# Mutational analysis of an antibody Fv designed against RsfS

The target is the ribosomal silencing factor RsfS from Gleimia: MAISAQAREILDIAVAASEAKLGINPVALEVTDRMPFTDVFLVVSAESPRQVNAIANEIVDELIKHGHKRAKMEGKDEASWILVDCRDVIVHVMLDEKREFYALERLWADAPEVPIEVTPR

The starting binder is an antibody Fv: VH: QVQLQESGPGLVKPSETLSLTCTVSGGSSDILYYFLGWIRQPPGKGLEWIGSIYFGGRAYYNPSLKSRVTISVDTSKNQFSLKMNSMTAADTAVYYCARNDYTMDLEKGLTVSLYFDYWGQGTLVTVSS VL: QSALTQPPSVSGAPGQRVAISCTGSSAKVEALDLVHWYQQLPRTAPKLLIYGNNKRPSGVPDRFSGSQSGTSASLVITGLQPEDEADYFCQSWDSSLKISVFGTGTKVTVL

The predicted pose of the binder on its target:
């Protein structure tokens, strides 16, 4: 197991929050070999900028509620890509139509996937 | 409002072990989300990073010092410790602890970098018979 | 143990502009990505001045600015004041080696 217990807790909260706001195709990548503070990238997409904001806000709200008060957002391209930084886990919330263009998953294609619980759709 | 204070002996004999403590106050919950780093500065010289440690236990060390350095954390006391074995006169320096934070740039595939946002006042350690 | 290269000293009269370069070794640093700067007043601890190339922490005057291009970064002080006389260090994180590297330091003298 390559990720910490704290990273697992943060990841599970973020995944649940994303699912609550109907995040599309969440994928968790283990990045411990390449990142100084971060164990996991969670990548999720949405159909509109409003939904991107909703997912990101829900993730931040739930992380703060569970004691992860450093959780903060950085936006790009008018909510076409929002990063939620919780140090051990970084969440990338993107417009689905731009997910392939940003190519984050291709840049990290060799990173192992981390198991997550996702509601089938 | 975060404050960092180094403490420990000012004099160490050659071949002995240096033991320093960094006490963090004014921000107990914040310490869980930052690395703490140790940096030293020989008198009149530049800065040398020794190592950094996160409360979760992930640590990074200067490769040139790694064989004789251990950094540890005591979460119950909000304290970070530095132990450095086999001290010599070349290790005479001011030793700083500093809070280690990070920044990112999303361009060209996400670039991450670490920096030191708050520093202790430093403690002079002299290695002498 | 590599260090980032800085000029040993620069000087300027009050009100003038000075610039300090920070350069990675050409063999080891293909690009100097995110650079941080520290001011060290005499007999004091270093203080963060600029992080992430060009971001100023709260309380740092806007006459301090930073930039990065290629393998080099620069700290610029405009409107130089007597209290700016200090040592200045750049620093970066080498993500492939997982180390922090400081620059050699630059003494700024106010004439």
């Amino acid at each position: 197991m390559a990720i910490s217990a704290q990273a697992r807790e943060i990841l599970d909260i973020a995944v649940a929050a994303s699912e609550a706001k109907l995040g599309i195709n969440p994928v968790a990548l283990e990045v411990t070999d390449r990142m100084p503070f971060t164990d996991v990238f969670l990548v999720v997409s949405a159909e509109s900028p409003r939904q991107v904001n909703a997912i990101a806000n829900e993730i931040v709200d739930e992380l703060i509620k569970h004691g992860h008060k450093r959780a903060k957002m950085e936006g790009k391209d008018e909510a076409s890509w929002i990063l939620v930084d919780c140090r051990d886990v970084i969440v990338h919330v993107m417009l689905d139509e731009k997910r392939e263009f940003y190519a984050l998953e291709r840049l990290w294609a060799d990173a192992p996937e981390v198991p997550i619980e996702v509601t089938p759709r | 409002q975060v404050q960092l204070q180094e403490s420990g002996p000012g004099l160490v004999k050659p071949s002995e072990t240096l033991s320093l403590t960094c006490t963090v106050s004014g921000g107990s919950s914040d310490i869980l989300y930052y690395f703490l780093g140790w940096i030293r500065q020989p008198p009149g010289k530049g800065l040398e990073w020794i190592g950094s440690i996160y409360f979760g236990g992930r640590a990074y060390y200067n490769p040139s010092l790694k064989s004789r350095v251990t950094i540890s954390v005591d979460t119950s006391k909000n304290q970070f410790s530095l132990k450095m074995n086999s001290m010599t006169a070349a290790d005479t320096a001011v030793y700083y602890c500093a809070r280690n934070d990070y920044t990112m740039d999303l361009e060209k595939g996400l670039t991450v970098s670490l920096y030191f946002d708050y520093w202790g006042q430093g403690t002079l350690v002299t290695v002498s018979s | 143990q590599s260090a980032l290269t800085q000029p040993p000293s620069v000087s300027g009269a009050p009100g003038q502009r000075v610039a300090i370069s920070c350069t990675g070794s050409s063999a080891k640093v293909e690009a100097l990505d995110l650079v941080h700067w520290y001011q060290q007043l005499p007999r004091t601890a270093p203080k963060l001045l600029i992080y992430g190339n060009n971001k100023r922490p709260s309380g740092v005057p806007d006459r301090f600015s930073g930039s990065q291009s290629g393998t080099s970064a620069s700290l610029v002080i405009t409107g130089l004041q007597p209290e700016d006389e200090a040592d200045y260090f750049c620093q970066s994180w080498d993500s492939s080696l997982k180390i922090s590297v400081f620059g050699t330091g630059t003494k700024v003298t106010v004439l």

None of these binders has been made or assayed; all structures and outcomes are computed. Numbering is sequential along each chain. Binder residues carry HC (heavy chain) or LC (light chain), and unprefixed residues belong to the target.

In the starting model, the site combines a loop bearing M35, P36 and F37, a strand surface including F41 and L83, and the charged residues D39, D85, R87 and D88. Each trial mutates the incumbent, the best design so far, and is judged against it.

## 1. HC Y34F + HC G109S

If the binder takes on HC Y34F + HC G109S, its predicted engagement with the target is essentially preserved. HC Y34 only grazes R70 and R87, and phenylalanine makes no lasting contact. HC S109 rests against L107, which glycine merely brushed, but HC L106 loses L83 and HC V112 loses P36. These changes may offset one another, and the starting design is kept.

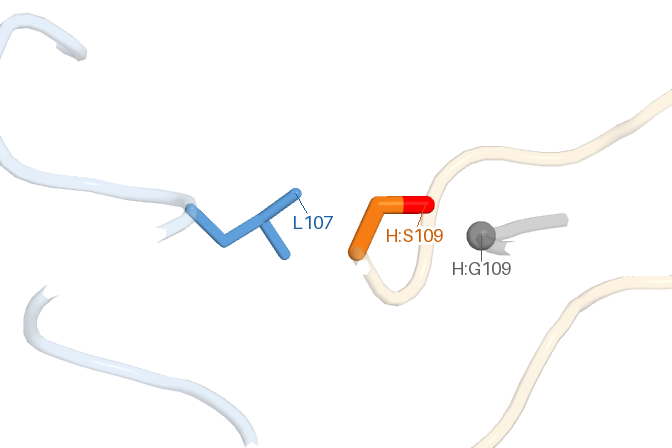
HC G109S beside target L107, with the old side chain gray, the new one orange and the target blue. Throughout, dashed lines are the polar contacts of just the one model drawn; some don't hold up in repeat predictions, and the text doesn't count them.

## 2. HC Y33N

Against the target, the HC Y33N form is predicted to perform better than the incumbent. In CDR-H1, the tyrosine lies against H68, R70 and R87; asparagine keeps only the hydrogen bond from its backbone to R87. HC F35, HC Y54 and HC F55 gain packing with R87, P36 and D88 respectively, although CDR-H2 loses three hydrogen bonds. The smaller residue may let nearby aromatic rings settle closer. The mutation is carried forward.

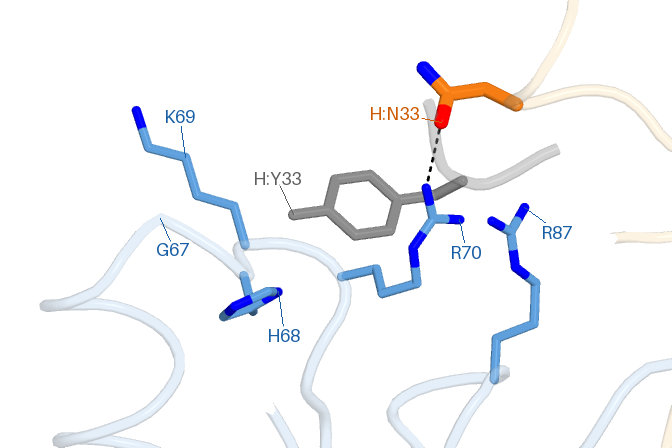
HC Y33N with target H68, K69, R70 and R87.

## 3. HC R58I + HC E107R

The computed affinity of the HC R58I + HC E107R variant comes out about even with the incumbent's. Isoleucine forfeits a salt bridge to D39 and a hydrogen bond to the T32 backbone, while HC 107 loses a marginal contact with K76. New contacts from HC F55 to P36 and D39, and from HC M104 to F37, may compensate. Neither mutation is retained.

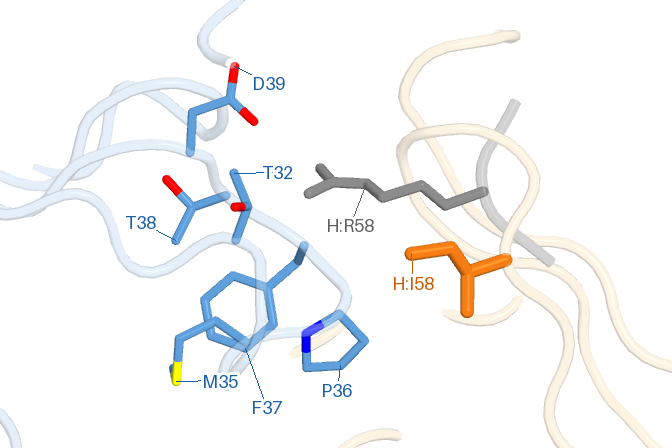
HC R58I with target T32, P36 and D39.

## 4. HC N33Y + LC W93Y

The HC N33Y + LC W93Y variant shows poorer predicted binding. The restored HC tyrosine regains R70, but the smaller ring at LC 93, in CDR-L3, scarcely reaches P36, against which tryptophan packed. Reversing trial 2 could itself explain the decline, so the cost of LC W93Y is uncertain. The incumbent stands.

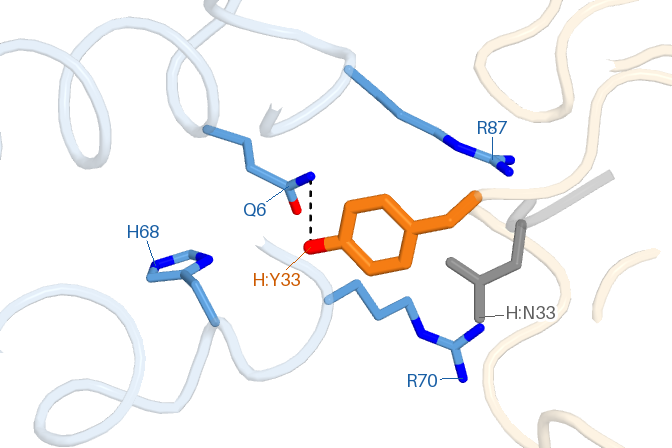
HC N33Y with target H68, R70 and R87.

## 5. HC F35N + HC L110F

What HC F35N + HC L110F produces in the model is tighter binding. In CDR-H3, HC L110 touches F41 and target L104, whereas phenylalanine spans M35, F41, W81, L83 and H92. In CDR-H1, HC N35 largely gives up the old ring's packing with F37 and R87. A fuller fit to the aromatic, mostly nonpolar patch around F41 is the plausible gain, although the mutations are not separated. Both are carried forward.

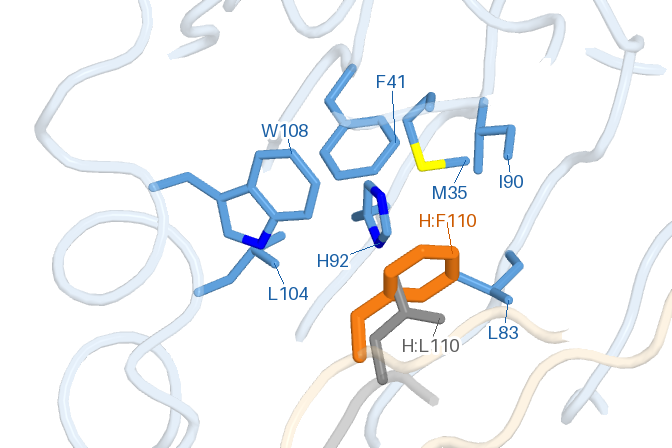
HC L110F with target M35, F41, L83 and H92.

## 6. HC F110Y + LC K98N

If the binder takes on HC F110Y + LC K98N, its engagement is expected to be impaired. Tyrosine exchanges M35 for target L104, and HC L106 loses W81 and L83. LC N98 lacks the lysine's hydrogen bonds to the T32 and D33 backbones. Either the added hydroxyl or the shortened LC side chain could be responsible, and both mutations are discarded.

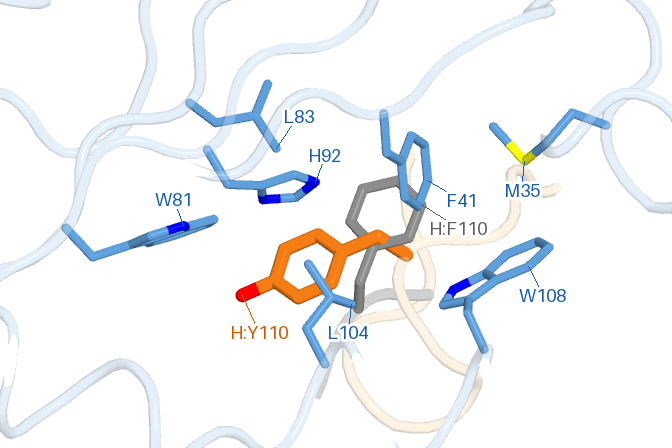
HC F110Y with target M35, F41, W81 and L104.

## 7. HC Y102F + HC L106S

The HC Y102F + HC L106S form is predicted to perform far worse than the incumbent. These CDR-H3 mutations remove the hydroxyl that bonds to D85 and the leucine that covers W81 and L83. Either loss could matter, but the variant cannot be placed reliably on the target, so its contacts are unknown. The incumbent remains.

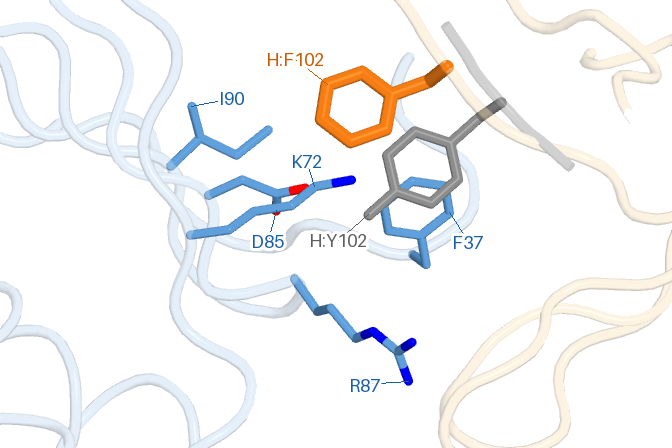
HC Y102F with target F37, D85 and R87.

## 8. HC L106V + HC E107S

The modelled affinity of the HC L106V + HC E107S variant, set against the incumbent, comes out ahead. Valine preserves the packing with W81 and L83. HC E107 has no stable partner, whereas the backbone of HC S107 hydrogen-bonds to target Y102. HC M104 also reaches I90, and LC K98 bonds to the M35 backbone. This variant becomes the incumbent.

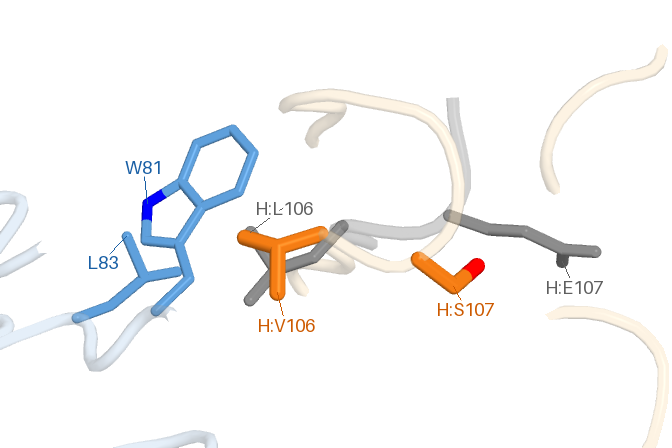
HC L106V + HC E107S with target W81 and L83.

## 9. HC V106L

The HC V106L variant shows essentially unchanged binding in the prediction. Both aliphatic residues cover W81 and L83, although HC M104 loses I90 on reversion. Their equivalence points to HC E107S as the source of the preceding gain. The incumbent keeps its valine.

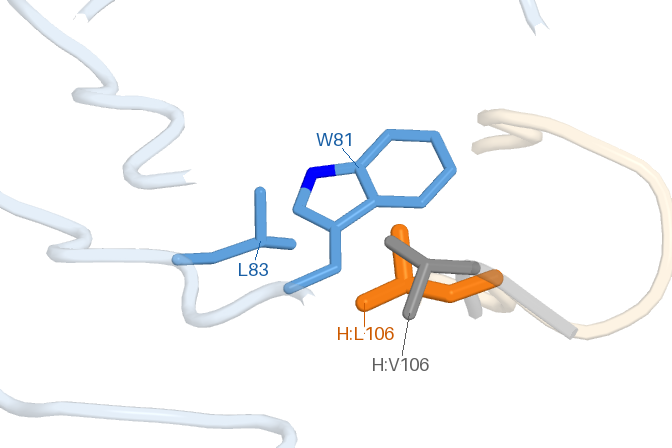
HC V106L with target W81 and L83.

## 10. HC G109N

What HC G109N produces is practically unaltered computed binding. Glycine skims target W81 and Y102, and asparagine adds only glancing contacts with target L104 and L107. The hydrogen bond to target Y102 passes from the backbone of HC S107 to that of HC K108. The position appears peripheral, and the mutation is not adopted.

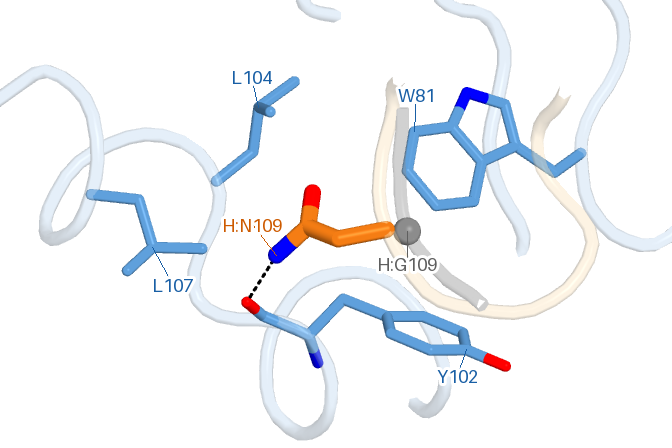
HC G109N with target W81, Y102, L104 and L107.

## 11. HC N100Q + HC V106L + HC K108S

If the binder takes on HC N100Q + HC V106L + HC K108S, its engagement is predicted to suffer. Neither residue at HC 100 holds a target contact, HC L106 keeps W81 and L83, and HC S108 loses the lysine's faint contact with target Y102. The I90 and M35 contacts gained in trial 8 disappear. Since HC V106L alone is neutral, the other mutations are the likelier causes, perhaps through loop shape. None is retained.

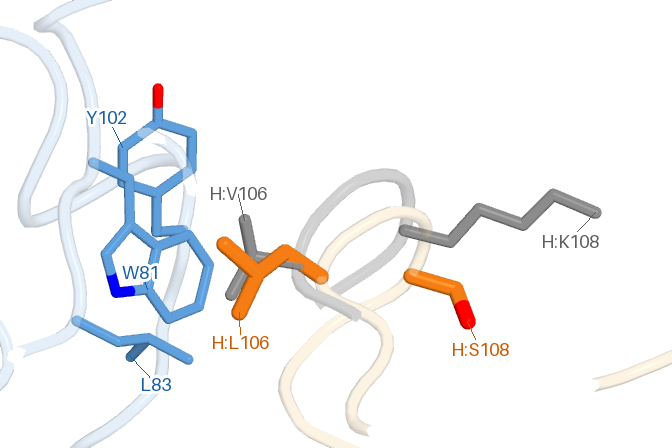
HC V106L + HC K108S with target W81, L83 and Y102.

## 12. HC Y102K + HC M104F + HC V106L

Against the target, the HC Y102K + HC M104F + HC V106L form is computed to outperform the incumbent. Lysine stays against F37 and replaces the tyrosine's hydrogen bond to D85 with a salt bridge. HC F104 keeps the methionine's contacts with L83 and I90, leaves D85, and adds F37 and E74. HC L106 packs as valine did. Charge pairing and broader ring packing may both contribute, apparently outweighing losses that include the HC S107 hydrogen bond. All three mutations are carried forward.

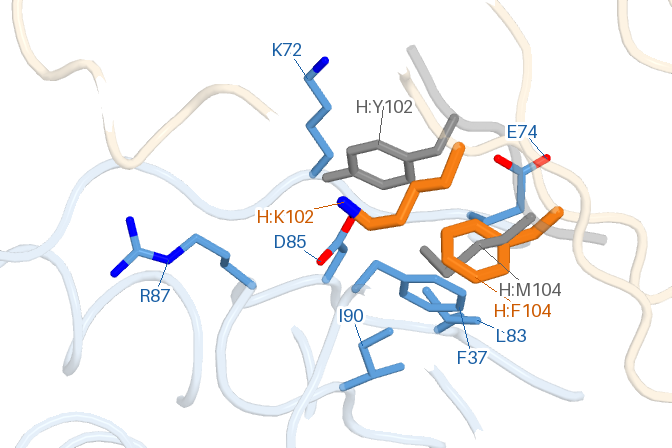
HC M104F + HC Y102K with target F37, E74, L83, D85 and I90.

## 13. HC K102R + HC F110L + LC W93Y

The predicted affinity of the HC K102R + HC F110L + LC W93Y variant falls behind the incumbent's. Arginine retains the D85 salt bridge and adds hydrogen bonds to the F37 and R87 backbones. However, HC L110 loses M35, L83 and W108, and LC Y93 all but leaves P36. Reduced packing is a reasonable explanation, though no mutation is isolated. The incumbent is unchanged.

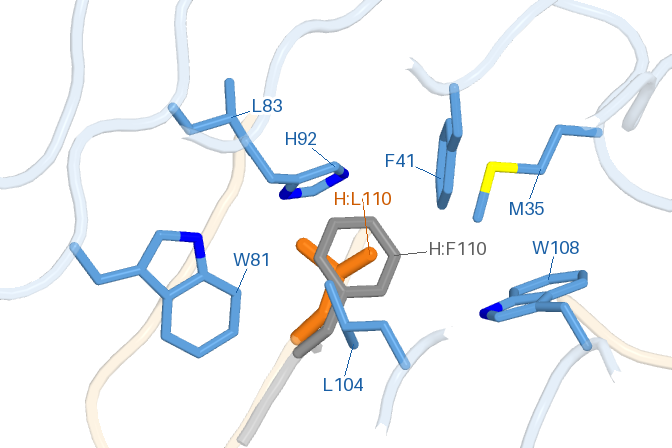
HC F110L with target M35, F41, L83 and W108.

## 14. HC S107F + HC F110Q

The HC S107F + HC F110Q variant shows much poorer modelled binding. Either residue at HC 107 only brushes target Y102. HC Q110 hydrogen-bonds to H92 but abandons M35, F41, L83 and W108, and the binder shifts on the target. A polar amide probably substitutes poorly for a ring in this hydrophobic patch. Both mutations are discarded.

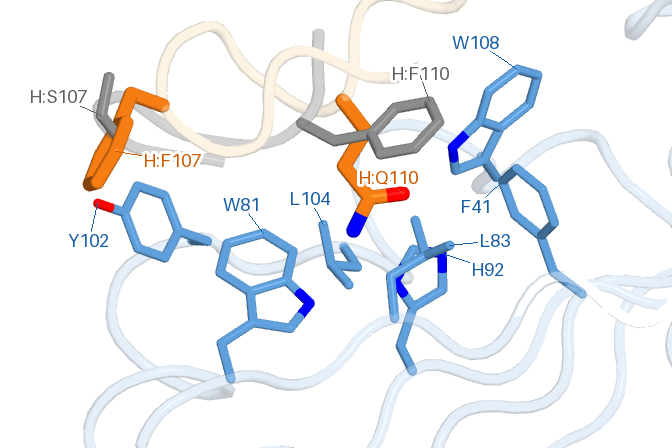
HC F110Q + HC S107F with target F41, W81, H92 and Y102.

## 15. HC Y54I

What HC Y54I produces is far weaker predicted binding. In CDR-H2, tyrosine lies against both P36 and F37, while isoleucine reaches only F37. Neighbouring HC F55 also loses F37, T38 and D88, and new contacts elsewhere do not compensate. The tyrosine ring thus appears both to cover the target loop and to position its neighbour. The incumbent is kept.

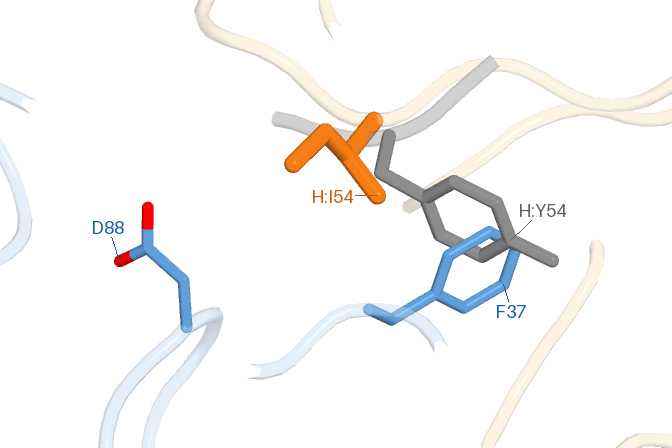
HC Y54I with target F37 and D88, the old binder superimposed on the new pose.

## The resulting design

The best design comes from trial 12 and is predicted to bind far better than the start, with a confidently modelled interface. It carries HC Y33N + HC F35N + HC Y102K + HC M104F + HC E107S + HC L110F.

Its sequence is: VH: QVQLQESGPGLVKPSETLSLTCTVSGGSSDILNYNLGWIRQPPGKGLEWIGSIYFGGRAYYNPSLKSRVTISVDTSKNQFSLKMNSMTAADTAVYYCARNDKTFDLSKGFTVSLYFDYWGQGTLVTVSS VL: QSALTQPPSVSGAPGQRVAISCTGSSAKVEALDLVHWYQQLPRTAPKLLIYGNNKRPSGVPDRFSGSQSGTSASLVITGLQPEDEADYFCQSWDSSLKISVFGTGTKVTVL

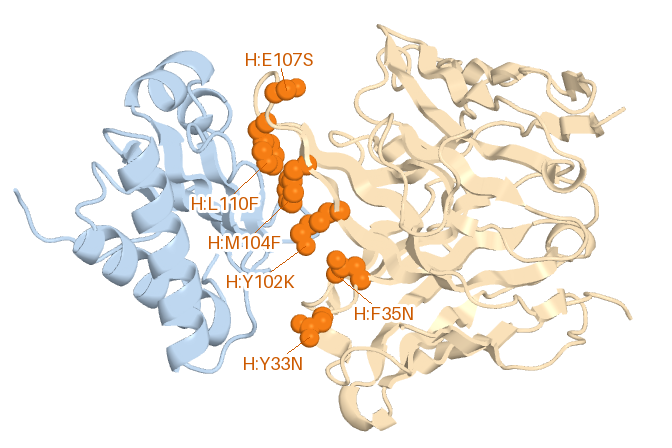
The final complex, with the target pale blue, the binder pale orange and side chains that differ from the start as orange spheres.

The predictions favor hydrophobic coverage of two surfaces. The patch around F41, W81 and L83 suits phenylalanine at HC 110 and leucine or valine at HC 106. The loop at P36 and F37 suits tyrosine at HC 54, accompanied by HC F55 and LC W93. HC F104 bridges the two surfaces, while HC K102 pairs with D85; their benefit is seen only jointly. At the margins, the models prefer the small polar residues HC N33 and HC S107, and tolerate serine or asparagine in place of HC G109.

The clearest change to avoid is replacing the HC Y54 ring with isoleucine. On the less direct evidence of combined mutations, the predictions also disfavor polar groups at HC 106 or HC 110, an HC 102 side chain unable to bond to D85, and smaller residues at LC 93 or LC 98.